Fitting a helical minibinder to a charged and polar sheet

The site in question poses a problem of mixed chemistry. Its strands and loops set aromatic rings among acids, bases and hydroxyl groups, so a binder has to cover nonpolar surface while offering partners to the polar groups it shields from water. The target is a protein from an uncultured bacterium, listed under the genome assembly Metasoil_fosmids_resub, and the sequence here may be a single domain of it.

Target sequence: MDIVPFEGIGELRLGDPVSTIRSKLGEAGKERYYPQVCMHQIWFASRGILCAFNPDHQLIWLTVQCAGNDLHLNNQKISWETLPGIVSGMNSRYVVGWDSTGTTTLFALSLGLEFNSKSSDPFSLSSVRAFDRKGWAKETEHPDLMVSQFGTQID

The starting minibinder, 63 residues with four helices: EDMPDYFDDLAEELAKKVKSGEMSLKEADEELTRVMDERFGEEFWEYIDDQGMMVISFLRELQ

The two are predicted to dock like this:
């Protein structure tokens, strides 16, 4: 599956209708609705893919688990060891940080991508999330989140 | 009642406190994680890992 900044991951495209995503991914697991922000989430458990949709039922971001999915960025297999070079080679800065759960995250600032470890294993890359441009702008509203006291920004 | 519903309800409550200025985003992140770990333990941690969730980002999304 190819990660394409602001466009999608594999066959899944940001802006795709929920009906298109269901057709591509098949049987869904849990679905949740967050009324405070009018966001619908669908967990496609068998595929390791979490999708979020706006009130118009369009895909605004997705998270793909590395387990069971062969993920590439700029034609290179992603890992914690390769990501800094890949992101910098795509002319993007990045920051690394973690939250109260200990989840380690790399934010590719110009690419609208988050790369996460599991809280249980900070040394293994676990997932990637890709955002549409509007969602990424909202994600970056808190610079302290993006440049945590534990993260390092590298060009 | 169940863990994901409890998590969502608490997250929404804390997000409102952040929006009002009663709590910082960092304080809300720490409180949510503390309460969920205390009440649900491993079930909560498995849920976070399965969702690929960064709790502080989720709290921010709810504002």
């Amino acid at each position: 599956m190819d990660i394409v900044p602001f466009e999608g991951i594999g066959e899944l495209r940001l802006g795709d209708p929920v009906s298109t995503i269901r057709s591509k991914l098949g049987e869904a697991g849990k679905e949740r609705y967050y009324p405070q922000v009018c966001m619908h989430q669908i967990w496609f458990a068998s595929r390791g893919i979490l999708c979020a949709f706006n009130p118009d039922h369009q895909l605004i971001w997705l998270t793909v688990q590395c387990a069971g999915n062969d993920l590439h960025l700029n034609n290179q297999k992603i890992s914690w060891e390769t990501l800094p070079g890949i992101v910098s080679g795509m002319n993007s800065r990045y920051v690394v940080g973690w939250d109260s759960t200990g989840t380690t995250t790399l934010f590719a600032l110009s690419l609208g991508l988050e790369f996460n470890s599991k809280s249980s294993d900070p040394f293994s890359l676990s997932s990637v999330r890709a955002f549409d441009r509007k969602g990424w702008a909202k994600e970056t509203e808190h610079p302290d989140l993006m440049v945590s006291q534990f993260g390092t920004q590298i060009d | 009642e169940d863990m994901p519903d409890y998590f969502d309800d608490l997250a929404e409550e804390l997000a409102k406190k952040v929006k009002s200025g009663e709590m910082s985003l960092k304080e809300a992140d720490e409180e949510l994680t503390r309460v969920m770990d205390e009440r649900f333990g491993e079930e909560f941690w498995e849920y976070i890992d399965d969702q690929g969730m960064m709790v502080i980002s989720f709290l921010r999304e709810l504002q």

All structures here are computer models, and all effects on binding are predicted from them, not measured. Each step alters the parent sequence, meaning the best design so far. Residues belong to the binder unless marked as the target's.

The first step puts valine in place of Leu25 and asparagine in place of Asp29, and is predicted to impair binding greatly. Both sit in helix 2, where Leu25 has no consistent partner and Asp29 hydrogen bonds to target Ser100 beside the like charge of target Asp99. An amide should ease that repulsion, but the variant cannot be placed reliably, leaving the cause unclear.

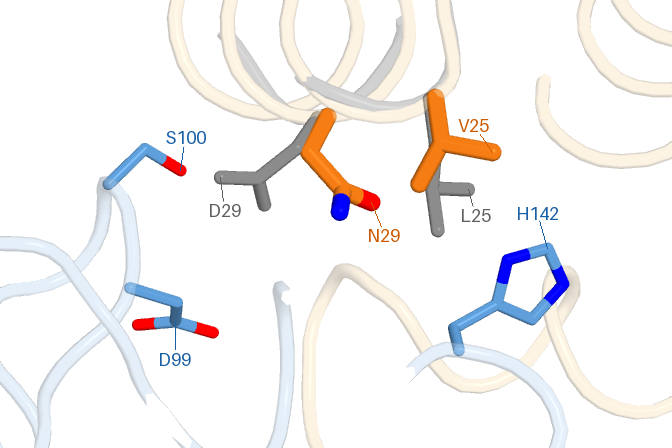
Asn29 and Val25 in place of Asp29 and Leu25, overlaid on the parent's pose near target Asp99, Ser100 and His142, with old side chains gray, new ones orange and target residues blue. In every panel, a dashed line is a polar contact in that particular model; the text follows the consensus of the predictions, so the two can differ.

Leucine in place of Glu12, with serine in place of Gly52, is predicted to impair binding severely. Glu12 in helix 1 only brushes target Pro35 and Gln36, while Gly52, in the loop before helix 4, lies near target Gln65 and Ser127. No dependable complex emerges. The loop may need glycine's small size or flexibility, though either replacement could be responsible.

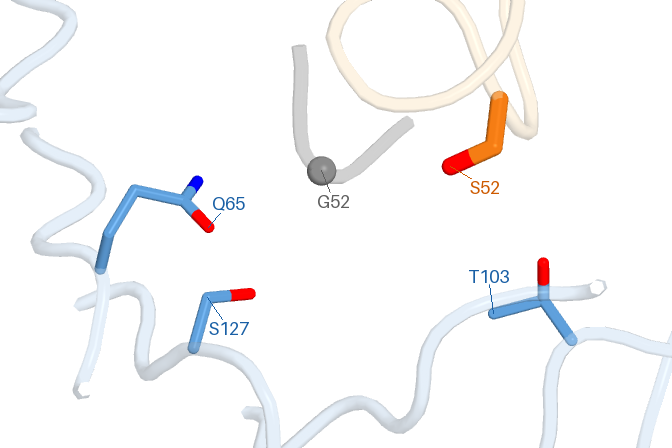
Serine in place of Gly52, overlaid on the parent's pose near target Gln65, Thr103 and Ser127.

With glutamine in place of Glu30, predicted binding is essentially unchanged. Acid and amide alike only graze target Ser100 from helix 2, suggesting that this charge matters little. The parent sequence stays.

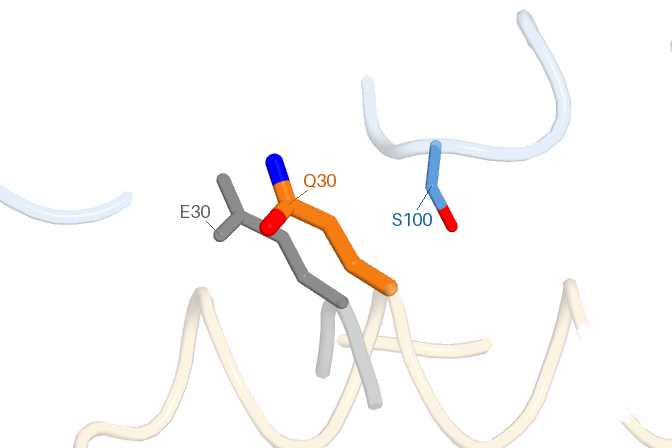
Glutamine in place of Glu30, beside target Ser100.

Next, leucine in place of Asp50 and alanine in place of Glu61 are predicted to impair binding. Asp50 in helix 3 skims target Trp43 and Gln65, and Glu61 in helix 4 approaches another acid, target Glu139. Removing that repulsion sounds helpful, but the variant has no trustworthy pose from which to judge either change.

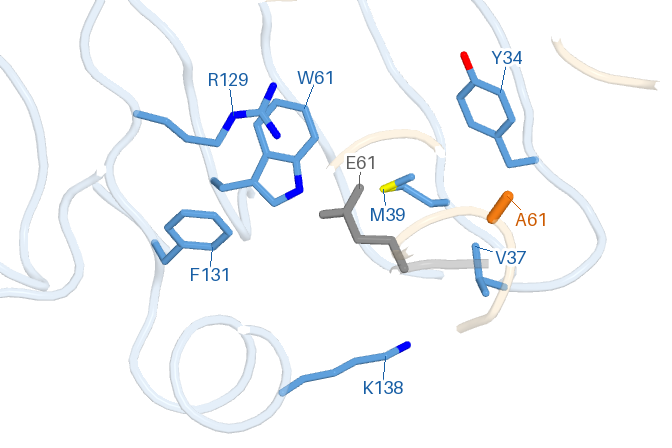
Alanine in place of Glu61, overlaid on the parent's pose near target Met39, Trp61 and Arg129.

Tyrosine in place of Asp5 is predicted to impair binding. This helix 1 aspartate forms a salt bridge with target Arg32, which a neutral ring cannot reproduce. That loss is a plausible cause, although the variant's placement is uncertain.

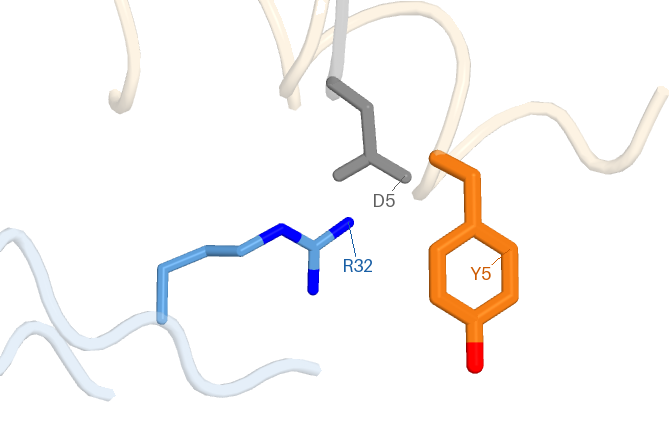
Tyrosine in place of Asp5, beside target Arg32.

Putting tyrosine in place of Gln51 and glutamine in place of Arg60 is predicted to impair binding sharply. Gln51 in helix 3 lightly touches target Trp43 and Gln65, and Arg60 in helix 4 makes a salt bridge with target Glu139. Losing that charge pair may contribute, but with two changes and no reliable pose this remains an inference.

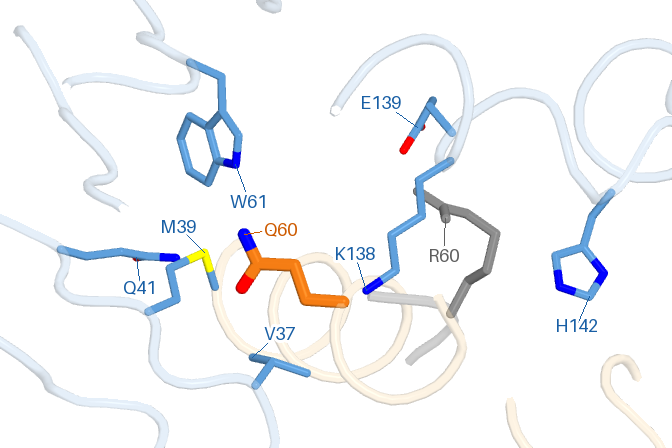
Glutamine in place of Arg60, overlaid on the parent's pose near target Lys138, Glu139 and His142.

Serine in place of both Asp8 and Asp50 is predicted to improve binding. In helix 1, position 8 gives up its salt bridge with target Arg32, but Ser8 rests against that arginine and target Tyr34, hydrogen bonding to the latter. Ser50 gains a backbone hydrogen bond to target Gln65. Pro4, Glu12 and Gln51 also settle against target Lys30, Tyr34 and Trp43, respectively. Small neutral side chains may allow a closer fit, though neither serine can be credited alone. Both enter the parent sequence.

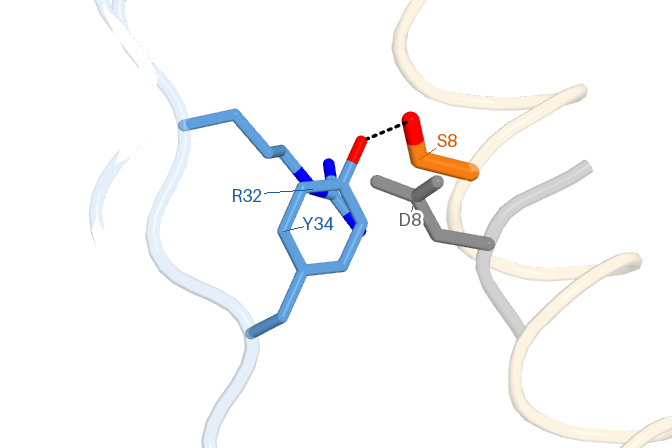
Serine in place of Asp8, beside target Arg32 and Tyr34.

Alanine in place of Gln51, together with tyrosine in place of Ile56, is predicted to impair binding. Ala51 makes a backbone hydrogen bond to target Gln65 but no longer covers target Trp43. In helix 4, Tyr56 reaches target Asp144 with a hydrogen bond, while losing isoleucine's packing against target Asp99 and Phe150. The new bonds apparently do not repay the lost packing.

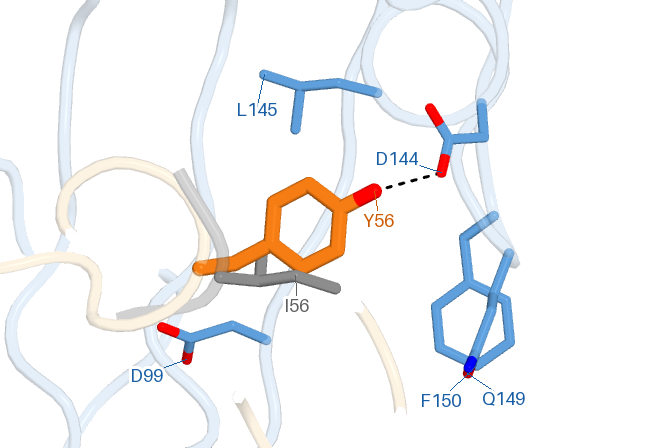
Tyrosine in place of Ile56, near target Asp99, Asp144 and Phe150.

The next step, lysine in place of Gly52 and histidine in place of Ile56, is predicted to impair binding greatly. No convincing arrangement is found. Lysine could crowd the loop near target Thr63 and Gln65, and polar histidine could suit target Phe150 less well than isoleucine does.

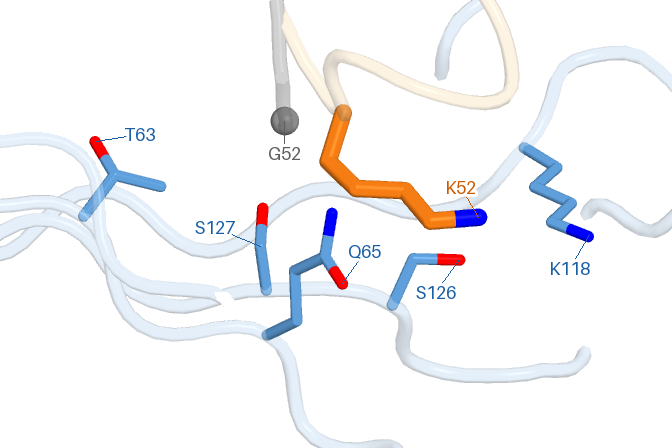
Lysine in place of Gly52, near target Thr63, Gln65 and Ser127.

Alanine in place of Gly52 and leucine in place of Met53 are predicted to impair binding severely. Both loop positions keep only glancing contacts, while elsewhere Arg60 gains packing against target Glu139 and Glu61 loses a hydrogen bond to target Trp61. These shifts hardly explain so large an effect. Every variant lacking Gly52 fares badly, hinting at a backbone requirement, but each carries a second replacement.

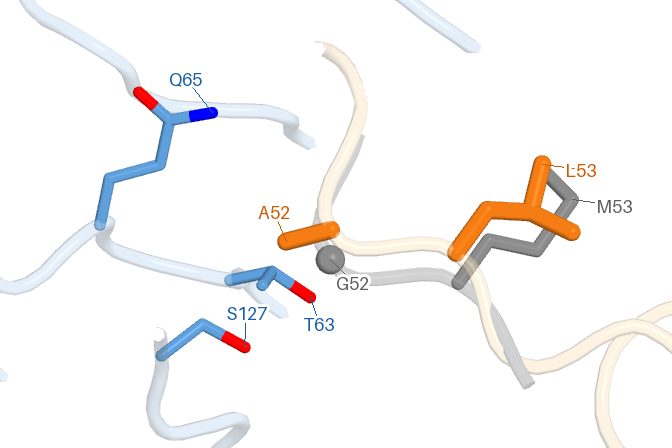
Ala52 and Leu53 in place of Gly52 and Met53, near target Thr63, Gln65 and Ser127.

Serine in place of Met54 is predicted to improve binding greatly. From the same loop, methionine lies against target Trp98, Asp99, Thr105 and Phe150, whereas serine scarcely reaches the surface. Its neighbours, however, gain backbone hydrogen bonds, Gly52 to target Ser127 and Met53 to target Thr103, and Phe44 now meets target Thr101. The smaller residue probably lets the loop settle onto the target's strands, a reminder that a well-packed side chain can still hinder its neighbours. Ser54 joins the parent sequence.

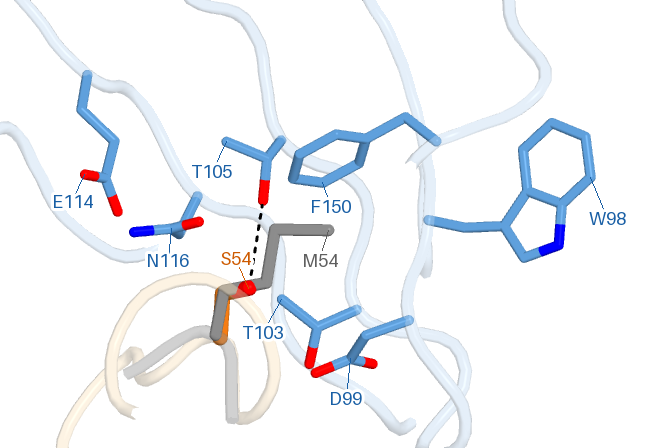
Serine in place of Met54, near target Trp98, Asp99, Thr103 and Thr105.

Tyrosine in place of Asp29, paired with isoleucine in place of Arg60, is predicted to impair binding sharply. Tyr29 hydrogen bonds to target Asp99 but abandons the bonds to target Ser100. Ile60 leans on target Lys138, Glu139 and His142, without arginine's salt bridge or hydrogen bonds. Asp9 and Glu12 also lose their salt bridges with target Arg32, so the disturbance seems to spread across the interface.

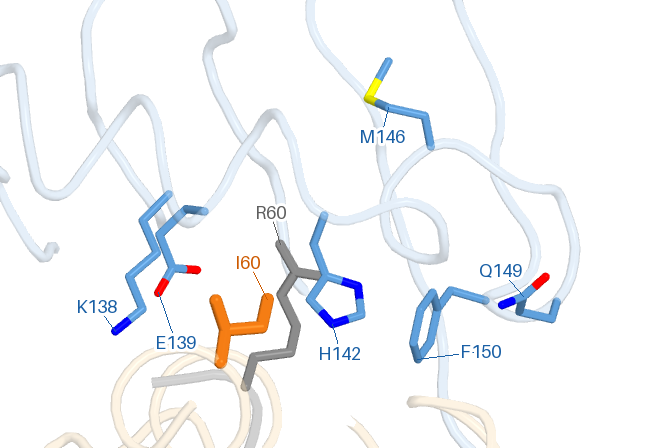
Isoleucine in place of Arg60, near target Lys138, Glu139 and His142.

Leucine in place of Ser50 and glutamate in place of Gln63 are predicted to impair binding greatly. Ser50 now only skims target Gln65, as the terminal Gln63 does target Val37. These faint contacts offer no explanation, and the variant has no reliable pose. Leucine at position 50 has accompanied two setbacks, though never alone.

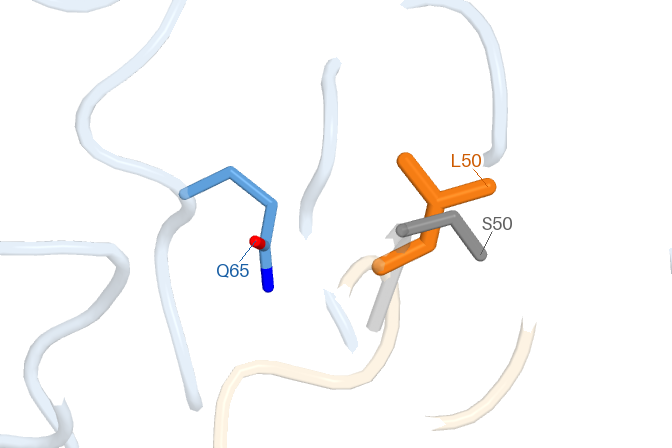
Leucine in place of Ser50, overlaid on the parent's pose beside target Gln65.

Alanine in place of Glu30, with aspartate in place of Glu61, is predicted to improve binding. Position 30 remains marginal beside target Ser100. Where Glu61 made only light contact, the shorter Asp61 sits against target Trp61 and forms a salt bridge with target Arg129, despite the nearby like charge of target Glu139. Ser54 also gains a hydrogen bond to target Asp99. The contacts point toward Asp61, but its effect is not isolated. Both replacements are carried forward.

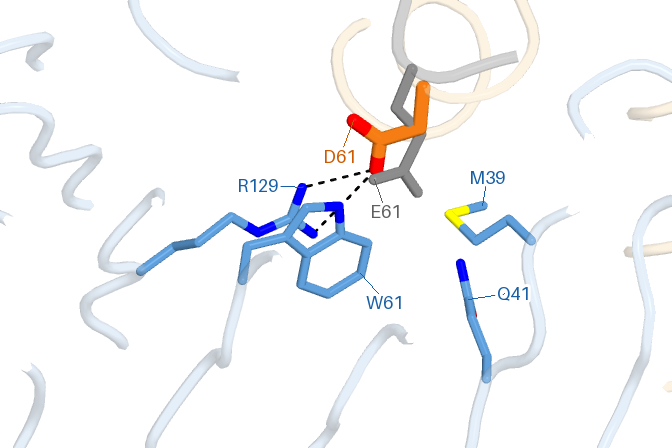
Aspartate in place of Glu61, near target Met39, Trp61 and Arg129.

Tyrosine in place of Ser54 is predicted to impair binding severely. The ring spreads over target Trp98, Phe107, Phe150 and their neighbours, but serine's hydrogen bond to target Asp99 disappears, as does the one from Arg60 to target Gln149. Like methionine, tyrosine touches more and fares worse, suggesting that bulk here obstructs the surrounding fit.

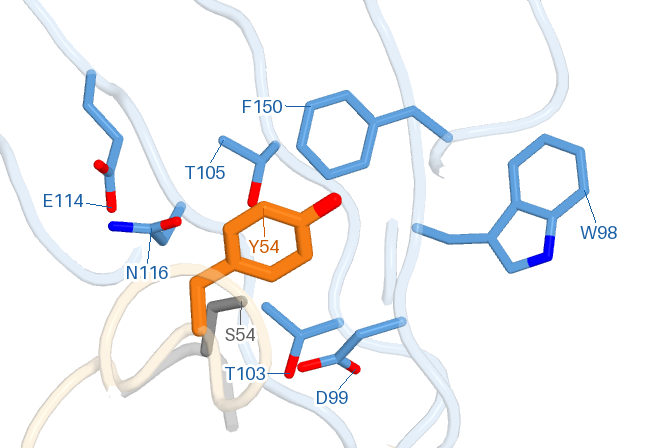
Tyrosine in place of Ser54, near target Trp98, Asp99 and Phe150.

Putting lysine in place of Asp29 is predicted to impair binding. Lysine turns the repulsion with target Asp99 into a salt bridge and hydrogen bonds to target Thr101. Yet both position 29 and Thr33 lose their hold on target Ser100. That network appears to be worth more than the charge pair, consistent with the poor showing of the asparagine and tyrosine variants.

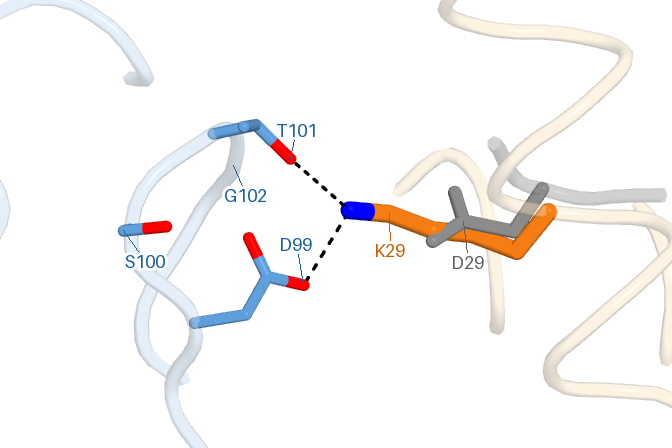
Lysine in place of Asp29, near target Asp99, Ser100 and Thr101.

Valine in place of Ile56 and tyrosine in place of Leu62, both in helix 4, are predicted to impair binding greatly. Valine, one carbon smaller, still meets target Asp99 but loses target Gln149 and Phe150. Tyr62 stays against target Tyr34 without the backbone hydrogen bond to target Gln36, and Ser8 loses its bond to target Tyr34. Either replacement could account for the decline.

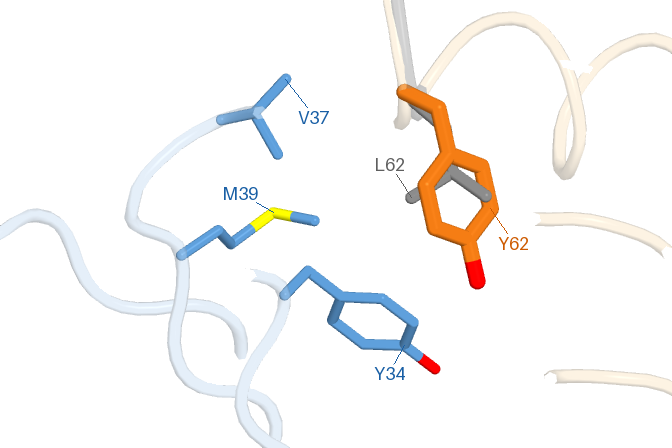
Tyrosine in place of Leu62, near target Tyr34, Val37 and Met39.

Arginine in place of Lys19 leaves predicted binding about the same. Both bases in helix 1 merely brush target Gln36, which gains a backbone hydrogen bond from Glu12 and loses one from Leu62. The position looks peripheral, and lysine is retained.

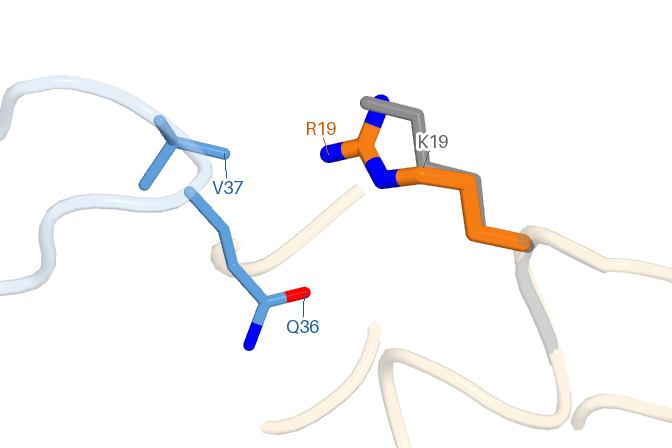
Arginine in place of Lys19, near target Gln36 and Val37.

Histidine in place of Trp45 is predicted to make little difference to binding. In helix 3, the smaller ring still rests on target Thr101 and exchanges packing against target Ser119 for a hydrogen bond. Elsewhere, gains such as a salt bridge from Asp5 to target Arg32 may offset lost hydrogen bonds to target Ser100 and Ser120. The parent sequence keeps tryptophan.

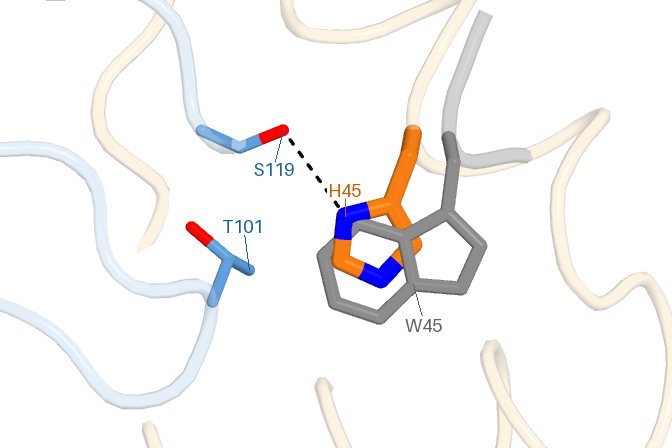
Histidine in place of Trp45, beside target Thr101 and Ser119.

The best design overall carries Ser8, Ala30, Ser50, Ser54 and Asp61. Together these replacements are predicted to improve binding greatly over the start, and the interface is modelled with confidence.

Final sequence: EDMPDYFSDLAEELAKKVKSGEMSLKEADAELTRVMDERFGEEFWEYIDSQGMSVISFLRDLQ

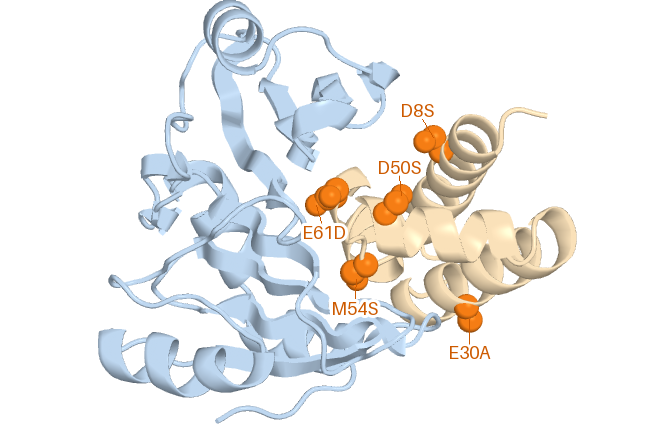
The final complex, with the target pale blue, the binder pale orange and side chains that differ from the start as orange spheres.

The predictions favor a compact loop whose backbone can hydrogen bond to target Gln65, Thr103 and Ser127. The clearest preference is for a small polar residue at position 54, with less direct support for glycine at 52 and serine at 50. Helix 1 is best served by acids facing target Lys30 and Arg32, including Asp5, with Ser8 beside target Tyr34. Asp29 and Thr33 supply hydrogen bonds to target Ser100, and Asp49 to target Ser119 and Ser120. In helix 4, the favored set is Ile56 against target Phe150, Arg60 paired with target Glu139, Asp61 paired with target Arg129 and Leu62 on target Tyr34, although the evidence comes from paired replacements.

Positions 19, 30 and 45 tolerate the alternatives tried. The predictions argue against bulk at position 54 and, more tentatively, against any side chain at 52 or leucine at 50. They also discourage giving up the hydrogen bonds around target Ser100 merely to cure a nearby charge repulsion.